Client: The target is a zinc finger DksA/TraR C4-type domain-containing protein from Nocardioides: MRVSHQLDQQSPDHSTDHFADLLAEAEQTRRNQLAGLPPDTSLVSAAHRASVTRILNSILAAQARLNAGTYGLCDDCKHEIDNRSLRARPWTTLCDPCIRR

The starting nanobody, numbered sequentially, is: QVQLVESGGGLVQAGGSLRLSCAASGRTFSIYAMGWFRQAPGKEREFVAVVLVGTGSTDYAHSVKGRFTISRDNAKNTVYLQMNSLKPEDTAVYYCAVGEKRLGVITWRYWGQGTQVTVSS

Predicted complex (target, then binder):
């Protein structure tokens, strides 16, 4: 039996690589933004840092769901998140109805 | 290309138990998740329970934790919902659903026709 046959059966899921790569890139971008922000000495700087931090936290939560195998389901209601929403904002973890609550 | 056959619904008194079954057939190799949802008259369909096929990991709606148990027979591609300590508010049509994973994303691709559960007080 060839070793390559066994490796083919254990190949990574290439569909997971796409969103994992998008989220990793988004994570790095947000961490770079935070590192480049001046100290919290103005209202504008503090608001920007808070906004970037909220997005970063959402990215980390989405990565956790990808790793757990639940990515694509709304965290609250477990209905699927609209595919257009996921493509536009891969870190989205709630469906539109649950966001609007 | 996955067909779902549900069974086990009926009328039961409060405090009683029912066991729902959902057998999947067809292209079952694509099944990533199996779950139960329910819809009461005048309400939106709500999540009840899910099991991930690969890991066996489960999750439940808060309203049913400790009373309902989802389980799966891997050999038969059948999912069960054991419902204990039933309450009148559990009255609903219960739907079986199959989730497929595409591009890392789970979607509820196939749905059963539903089975009625009625809990009388």
């Amino acid at each position: 039996m060839r070793v390559s046959h066994q490796l083919d059966q254990q190949s990574p899921d290439h569909s997971t690589d796409h969103f994992a790569d998008l989220l990793a890139e988004a994570e790095q971008t947000r961490r770079n933004q935070l590192a480049g922000l001046p100290p919290d000495t103005s209202l504008v700087s503090a608001a920007h840092r808070a906004s970037v931090t909220r997005i970063l936290n959402s990215i980390l939560a989405a990565q956790a769901r990808l790793n757990a195998g639940t990515y694509g389901l709304c965290d609250d209601c477990k209905h699927e998140i609209d595919n257009r929403s996921l493509r536009a904002r891969p870190w989205t973890t709630l469906c539109d109805p649950c966001i609007r609550r | 290309q996955v067909q779902l056959v549900e069974s086990g619904g009926g009328l039961v008194q409060a405090g009683g138990s029912l066991r729902l079954s959902c057998a999947a057939s067809g292209r079952t190799f694509s099944i990533y998740a199996m779950g139960w949802f329910r819809q009461a008259p005048g309400k939106e369909r709500e999540f009840v329970a899910v099991v991930l096929v690969g890991t066996g990991s489960t999750d439940y709606a808060h309203s049913v934790k400790g009373r309902f148990t989802i389980s799966r027979d891997n050999a038969k591609n059948t999912v069960y919902l054991q419902m204990n300590s039933l309450k009148p508010e559990d009255t609903a049509v219960y739907y079986c659903a199959v989730g497929e994973k595409r591009l890392g994303v789970i979607t509820w691709r196939y749905w059963g026709q539903g089975t009625q559960v009625t809990v009388s007080s």

Consultant: All structures and outcomes here are computed predictions, plausible but never measured.

Client: If the Y32F+L103M variant were made, would it lose grip on the target?

Consultant: No, its predicted grip stays about the same, so the parent sequence stands. In CDR1, F32 gives up the tyrosine's contact with target G69. In CDR3, M103 touches target S15 as leucine does and adds a backbone hydrogen bond. These changes may cancel, or both may matter little.

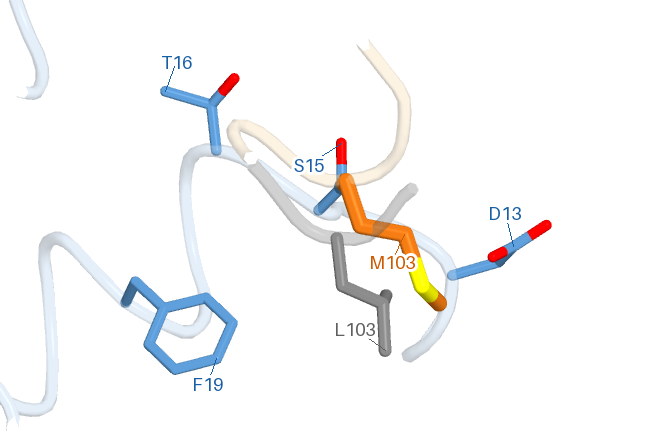
L103M near target S15 and T16, with the old side chain gray, the new one orange and target residues blue. In every panel, a dashed line is a polar contact in that particular model; the discussion ignores those that don't recur across predictions.

Client: True or false: K101R+I106V would boost the binder's affinity.

Consultant: True, predicted affinity goes up, and this becomes the parent sequence. In CDR3, the smaller V106 keeps the backbone hydrogen bond to target Y71 and the packing against T70 and L73, and also reaches G69. R101 brushes target L66 as well as T16. Valine may fit this target loop more snugly, but either mutation could be responsible.

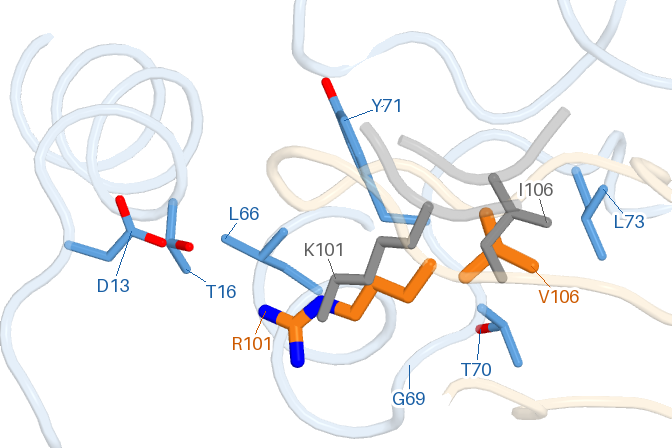
I106V and K101R beside target T16, L66, T70, Y71 and L73.

Client: If the binder carried L52I+R101N, would its binding get stronger?

Consultant: No, predicted binding weakens sharply, with no reliable bound arrangement. In the parent sequence, L52 of CDR2 rests against target T70. Isoleucine branches closer to the backbone and may fit poorly there, while asparagine lacks R101's reach.

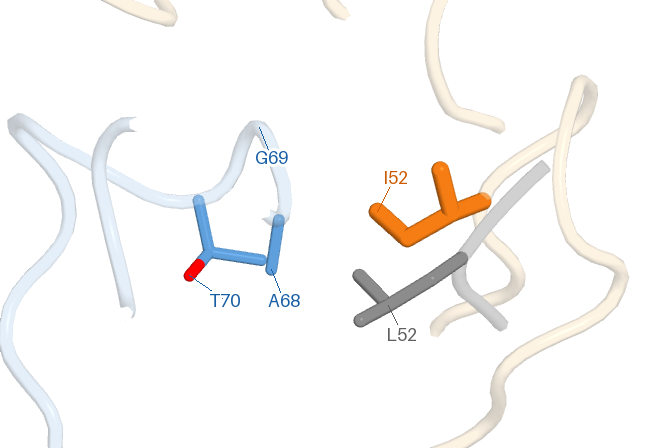
L52I beside target A68, G69 and T70.

Client: Would D59Y+V106E loosen the binder's grip?

Consultant: Yes, the modelled grip loosens greatly, and no convincing complex emerges. Tyrosine cannot form the salt bridge that D59, in CDR2, makes with target K78. Glutamate also puts a charge where V106 meets the hydrophobic target L73. Either could be costly.

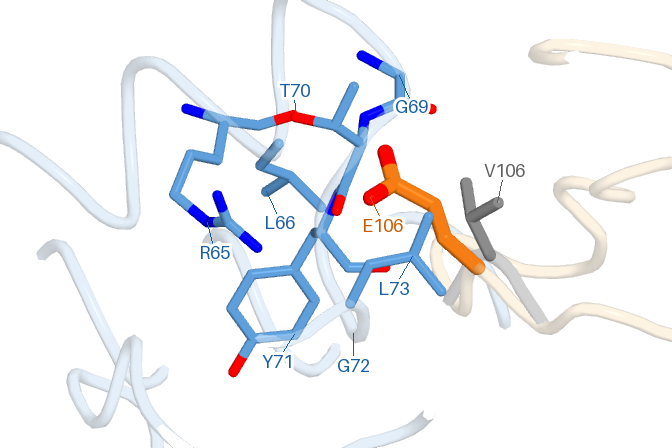
V106E overlaid on the parent pose, near target T70, Y71 and L73.

Client: True or false: D59Y+G104K would raise affinity.

Consultant: False; expected affinity falls steeply, and the binder's placement is uncertain. The salt bridge partner for target K78 is again missing. G104 in CDR3 only grazes target L66 and Y71, but a long lysine might crowd them or strain a loop that relies on glycine's flexibility.

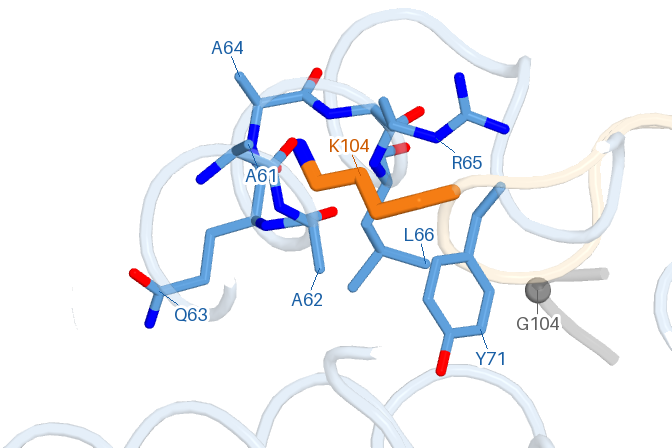
G104K overlaid on the parent pose, near target R65, L66 and Y71.

Client: With Y32N+V106T, would binding get stronger?

Consultant: No, it is predicted to become far weaker, without a dependable pose. Asparagine removes the ring that lies against target G69. Threonine keeps valine's shape but swaps a methyl for a hydroxyl, which may be poorly satisfied against target L73. This pair alone cannot separate the effects.

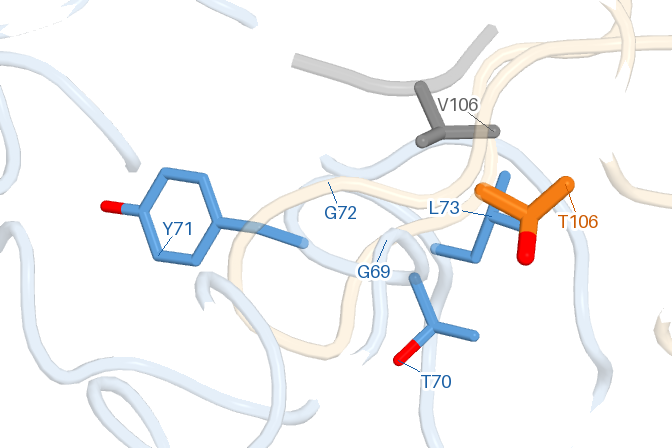
V106T overlaid on the parent pose, beside target G69, T70 and L73.

Client: If V105I+W108F were made, would the binder lose grip?

Consultant: Yes, its predicted grip loosens drastically, leaving no trustworthy pose. In CDR3, V105 nestles against target F19 and Y71, where an extra carbon may not fit. W108 lies against target L73 and hydrogen bonds to the K78 backbone, and phenylalanine lacks the ring NH for that bond.

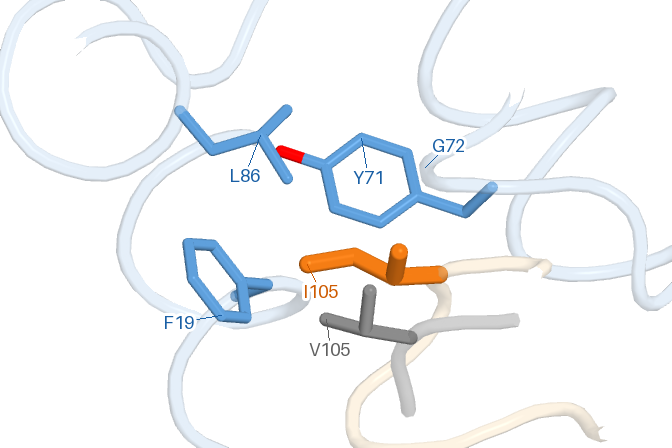
V105I overlaid on the parent pose, among target F19, Y71 and L86.

Client: True or false: Y32N+G54R would boost affinity.

Consultant: True, computed affinity rises, and both mutations enter the parent sequence. N32 replaces packing against target G69 with a hydrogen bond to its backbone, a natural job for an amide. Position 54, in CDR2, has no persistent contact before or after, though a contribution remains possible. Since N32 is tolerated here, V106T probably caused the earlier loss.

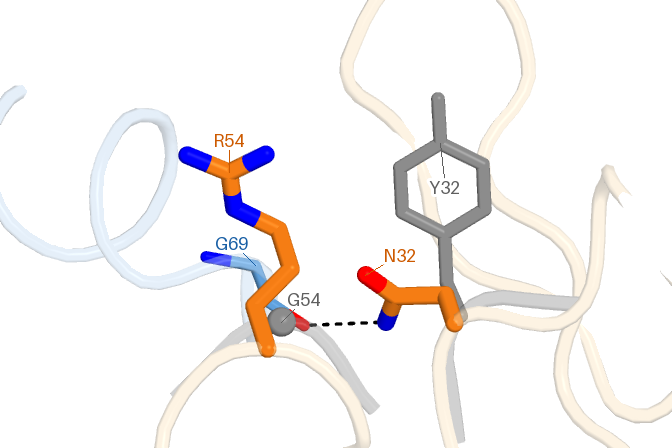
Y32N and G54R, shown with target G69.

Client: If the binder carried A33S+L103G, would it bind more strongly?

Consultant: Yes, predicted binding strengthens, making this the parent sequence. The contacts don't explain why. Position 33, in CDR1, has no lasting contact either way, and G103 only skims target S15, T16 and F19, much as leucine skims the first two. Glycine might let CDR3 settle more comfortably.

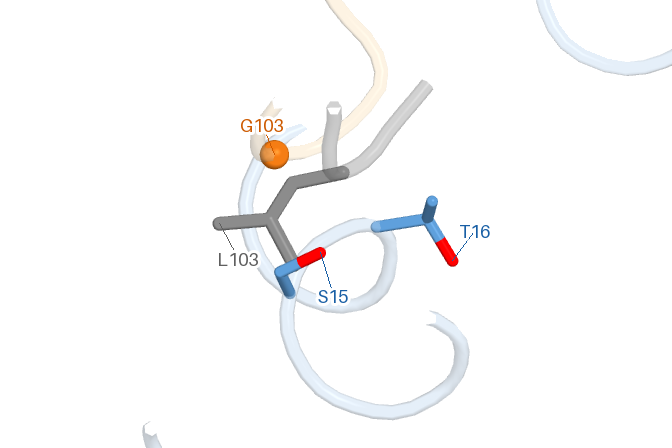
L103G near target S15 and T16.

Client: Would the R101Y+V105L variant lose grip?

Consultant: Yes, its modelled grip loosens. By now, R101 hydrogen bonds to the backbone of target L66. Y101 keeps that bond and adds packing and a hydrogen bond at G69, while L105 touches target F19, Y71 and L86 just as valine does. The contacts leave the loss unexplained, though leucine may be too bulky.

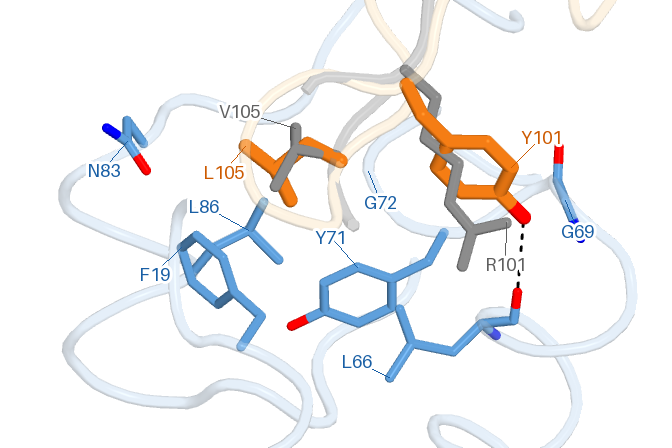
V105L and R101Y near target F19, L66, G69, Y71 and L86.

Client: True or false: V106S+W108S would increase affinity.

Consultant: False; predicted affinity plunges, and no credible complex forms. V106 and W108 both cover target L73. Small polar serines would probably leave it exposed and forfeit the tryptophan's hydrogen bond to the target K78 backbone.

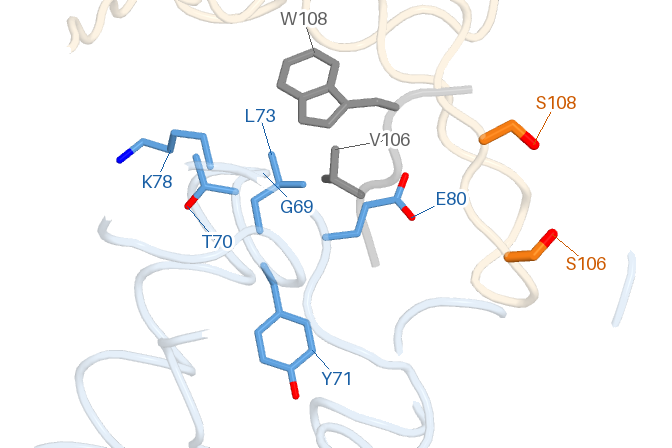
V106S and W108S overlaid on the parent pose, near target Y71, L73, K78 and E80.

Client: Would R101W+V106N make binding stronger?

Consultant: No, it is expected to weaken severely. W101 lies against target P12, L66 and G69 but loses the hydrogen bond to L66. N106 retains the Y71 backbone bond and the L73 contact but leaves T70, and binder V105 shifts from target L86 to G72. Another polar residue at 106 may be unsettling CDR3.

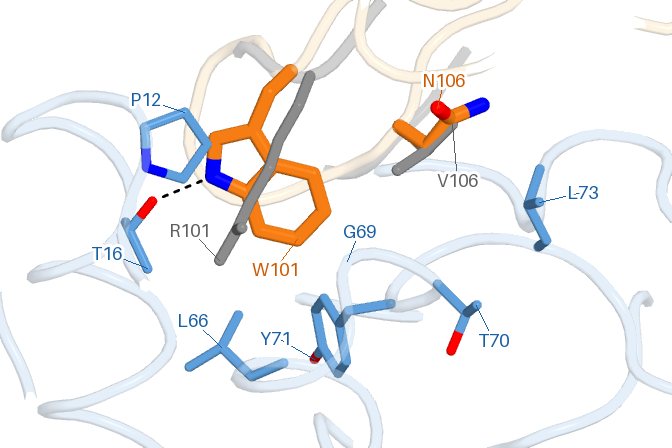
V106N and R101W near target P12, L66, T70, Y71 and L73.

Client: If V106R+T107E were made, would the grip loosen?

Consultant: Yes, the computed grip is far looser, with no settled pose. Arginine brings bulk and charge to valine's place against target T70 and L73. T107, also in CDR3, touches target E80, so a glutamate there may be repelled.

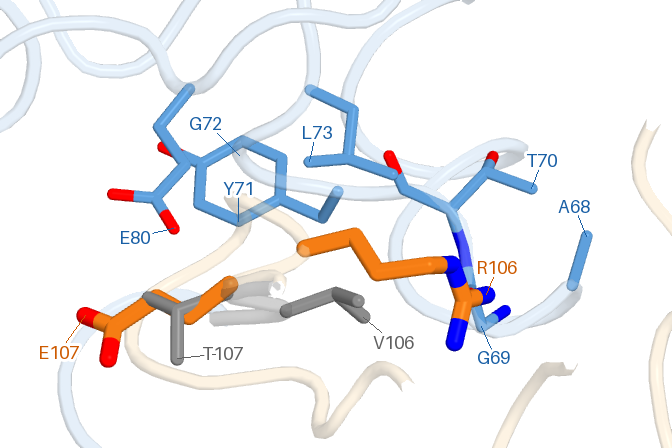
V106R and T107E overlaid on the parent pose, near target T70, L73 and E80.

Client: True or false: D59Q+W108F would improve affinity.

Consultant: False; modelled affinity drops heavily, and the pose is unreliable. Glutamine is polar but lacks the charge to pair with target K78, and phenylalanine cannot donate a hydrogen bond to that residue's backbone. The binder probably loses both holds on K78 at once.

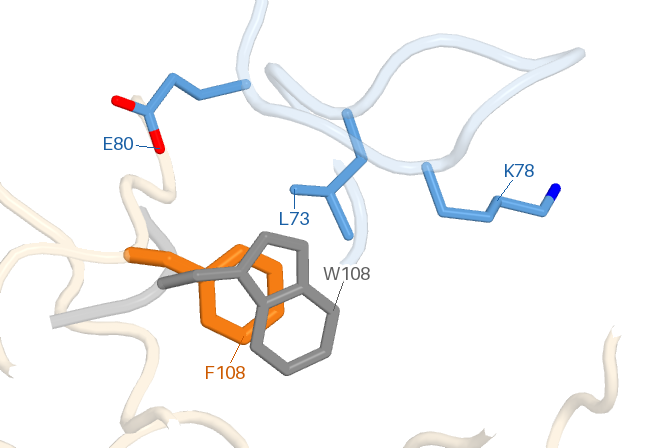
W108F beside target L73, K78 and E80.

Client: If the binder carried N32T+T107E, would binding strengthen?

Consultant: No, predicted binding is much weaker, although the contacts survive. T32 keeps the hydrogen bond to target G69 and also packs there, while E107 still touches target E80. Repulsion between the glutamates is the likeliest explanation, but N32T cannot be excluded.

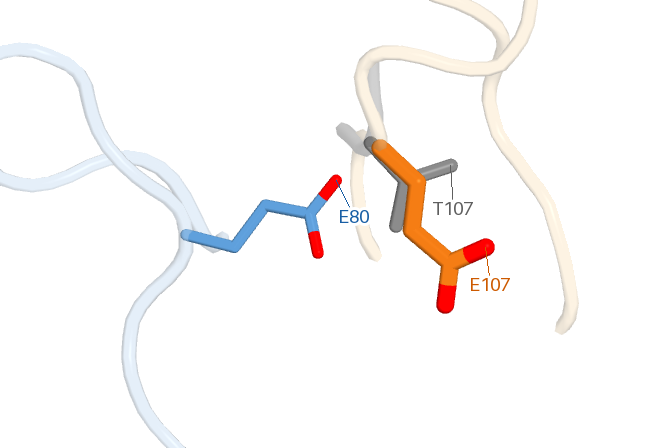
T107E beside target E80, with the old binder overlaid on the new pose.

Client: Would D59Q+R101K cost the binder its grip?

Consultant: Yes, the expected grip loosens enormously, and no pose is convincing. K101 may miss arginine's bond to target L66, but the starting design docks with lysine there. Suspicion therefore falls on losing the D59 salt bridge to target K78.

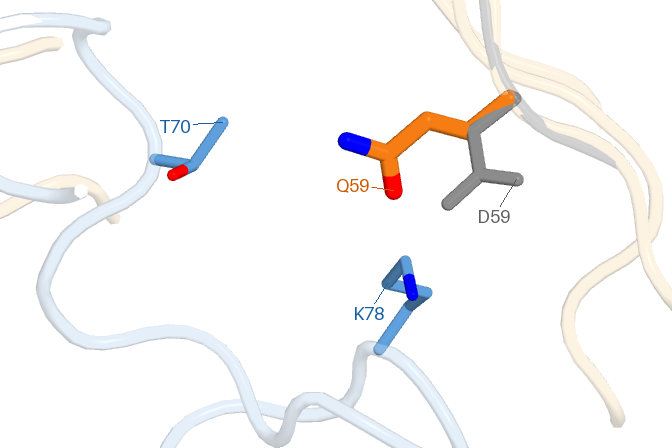
D59Q overlaid on the parent pose, near target T70 and K78.

Client: True or false: R54T+T107S would boost affinity.

Consultant: False; predicted affinity stays about level, and the parent sequence is kept. In that sequence, R54 now hydrogen bonds to the backbone of target N67. T54 gives this up, suggesting the bond is dispensable. S107 still touches target E80, so a small neutral side chain seems sufficient.

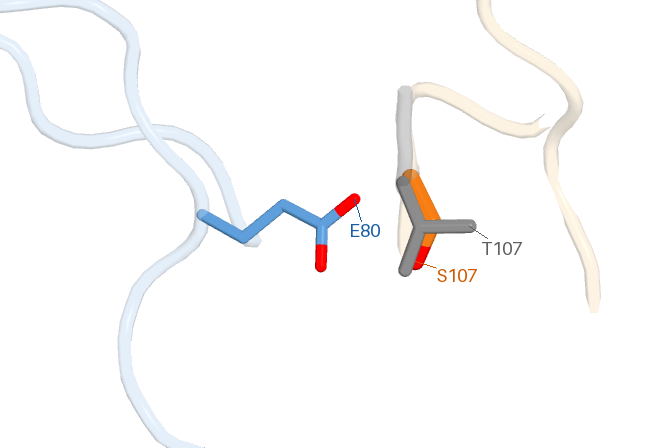
T107S beside target E80.

Client: Which design comes out best overall?

Consultant: The one carrying Y32N+A33S+G54R+K101R+L103G+I106V. It has a confidently modelled interface and is predicted to bind far better than the start: QVQLVESGGGLVQAGGSLRLSCAASGRTFSINSMGWFRQAPGKEREFVAVVLVRTGSTDYAHSVKGRFTISRDNAKNTVYLQMNSLKPEDTAVYYCAVGERRGGVVTWRYWGQGTQVTVSS

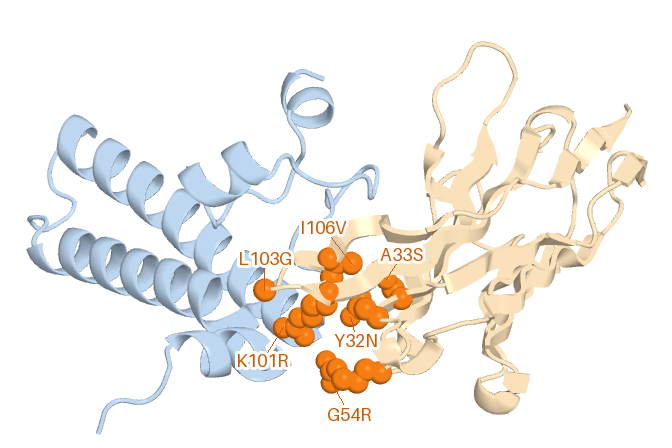
The final complex, with the target pale blue, the binder pale orange and side chains that differ from the start as orange spheres.

Client: What does this target want from a binder?

Consultant: The predictions favor a closely fitted CDR3 against the target's loops at G69 to L73 and C77 to E80. Binder position 106 suits a small hydrophobic residue, with valine packing on T70 and L73 while its backbone bonds to Y71. They also favor valine at 105 against F19, Y71 and L86, tryptophan at 108 to cover L73 and bond to the K78 backbone, and aspartate at 59 for K78's charge.

Around that core, the favored design has binder N32 and R101 bonding to the backbones of target G69 and L66, L52 against T70, and a flexible glycine at 103. Its framework F37 and F47 rest on target K78, and position 54 appears tolerant.

The predictions argue against polar or charged residues at 106, larger ones at 104 or 105, smaller ones at 108, losing the charge at 59, and an acid at 107 facing E80. Every variant pairs two mutations, so these individual preferences remain inferences.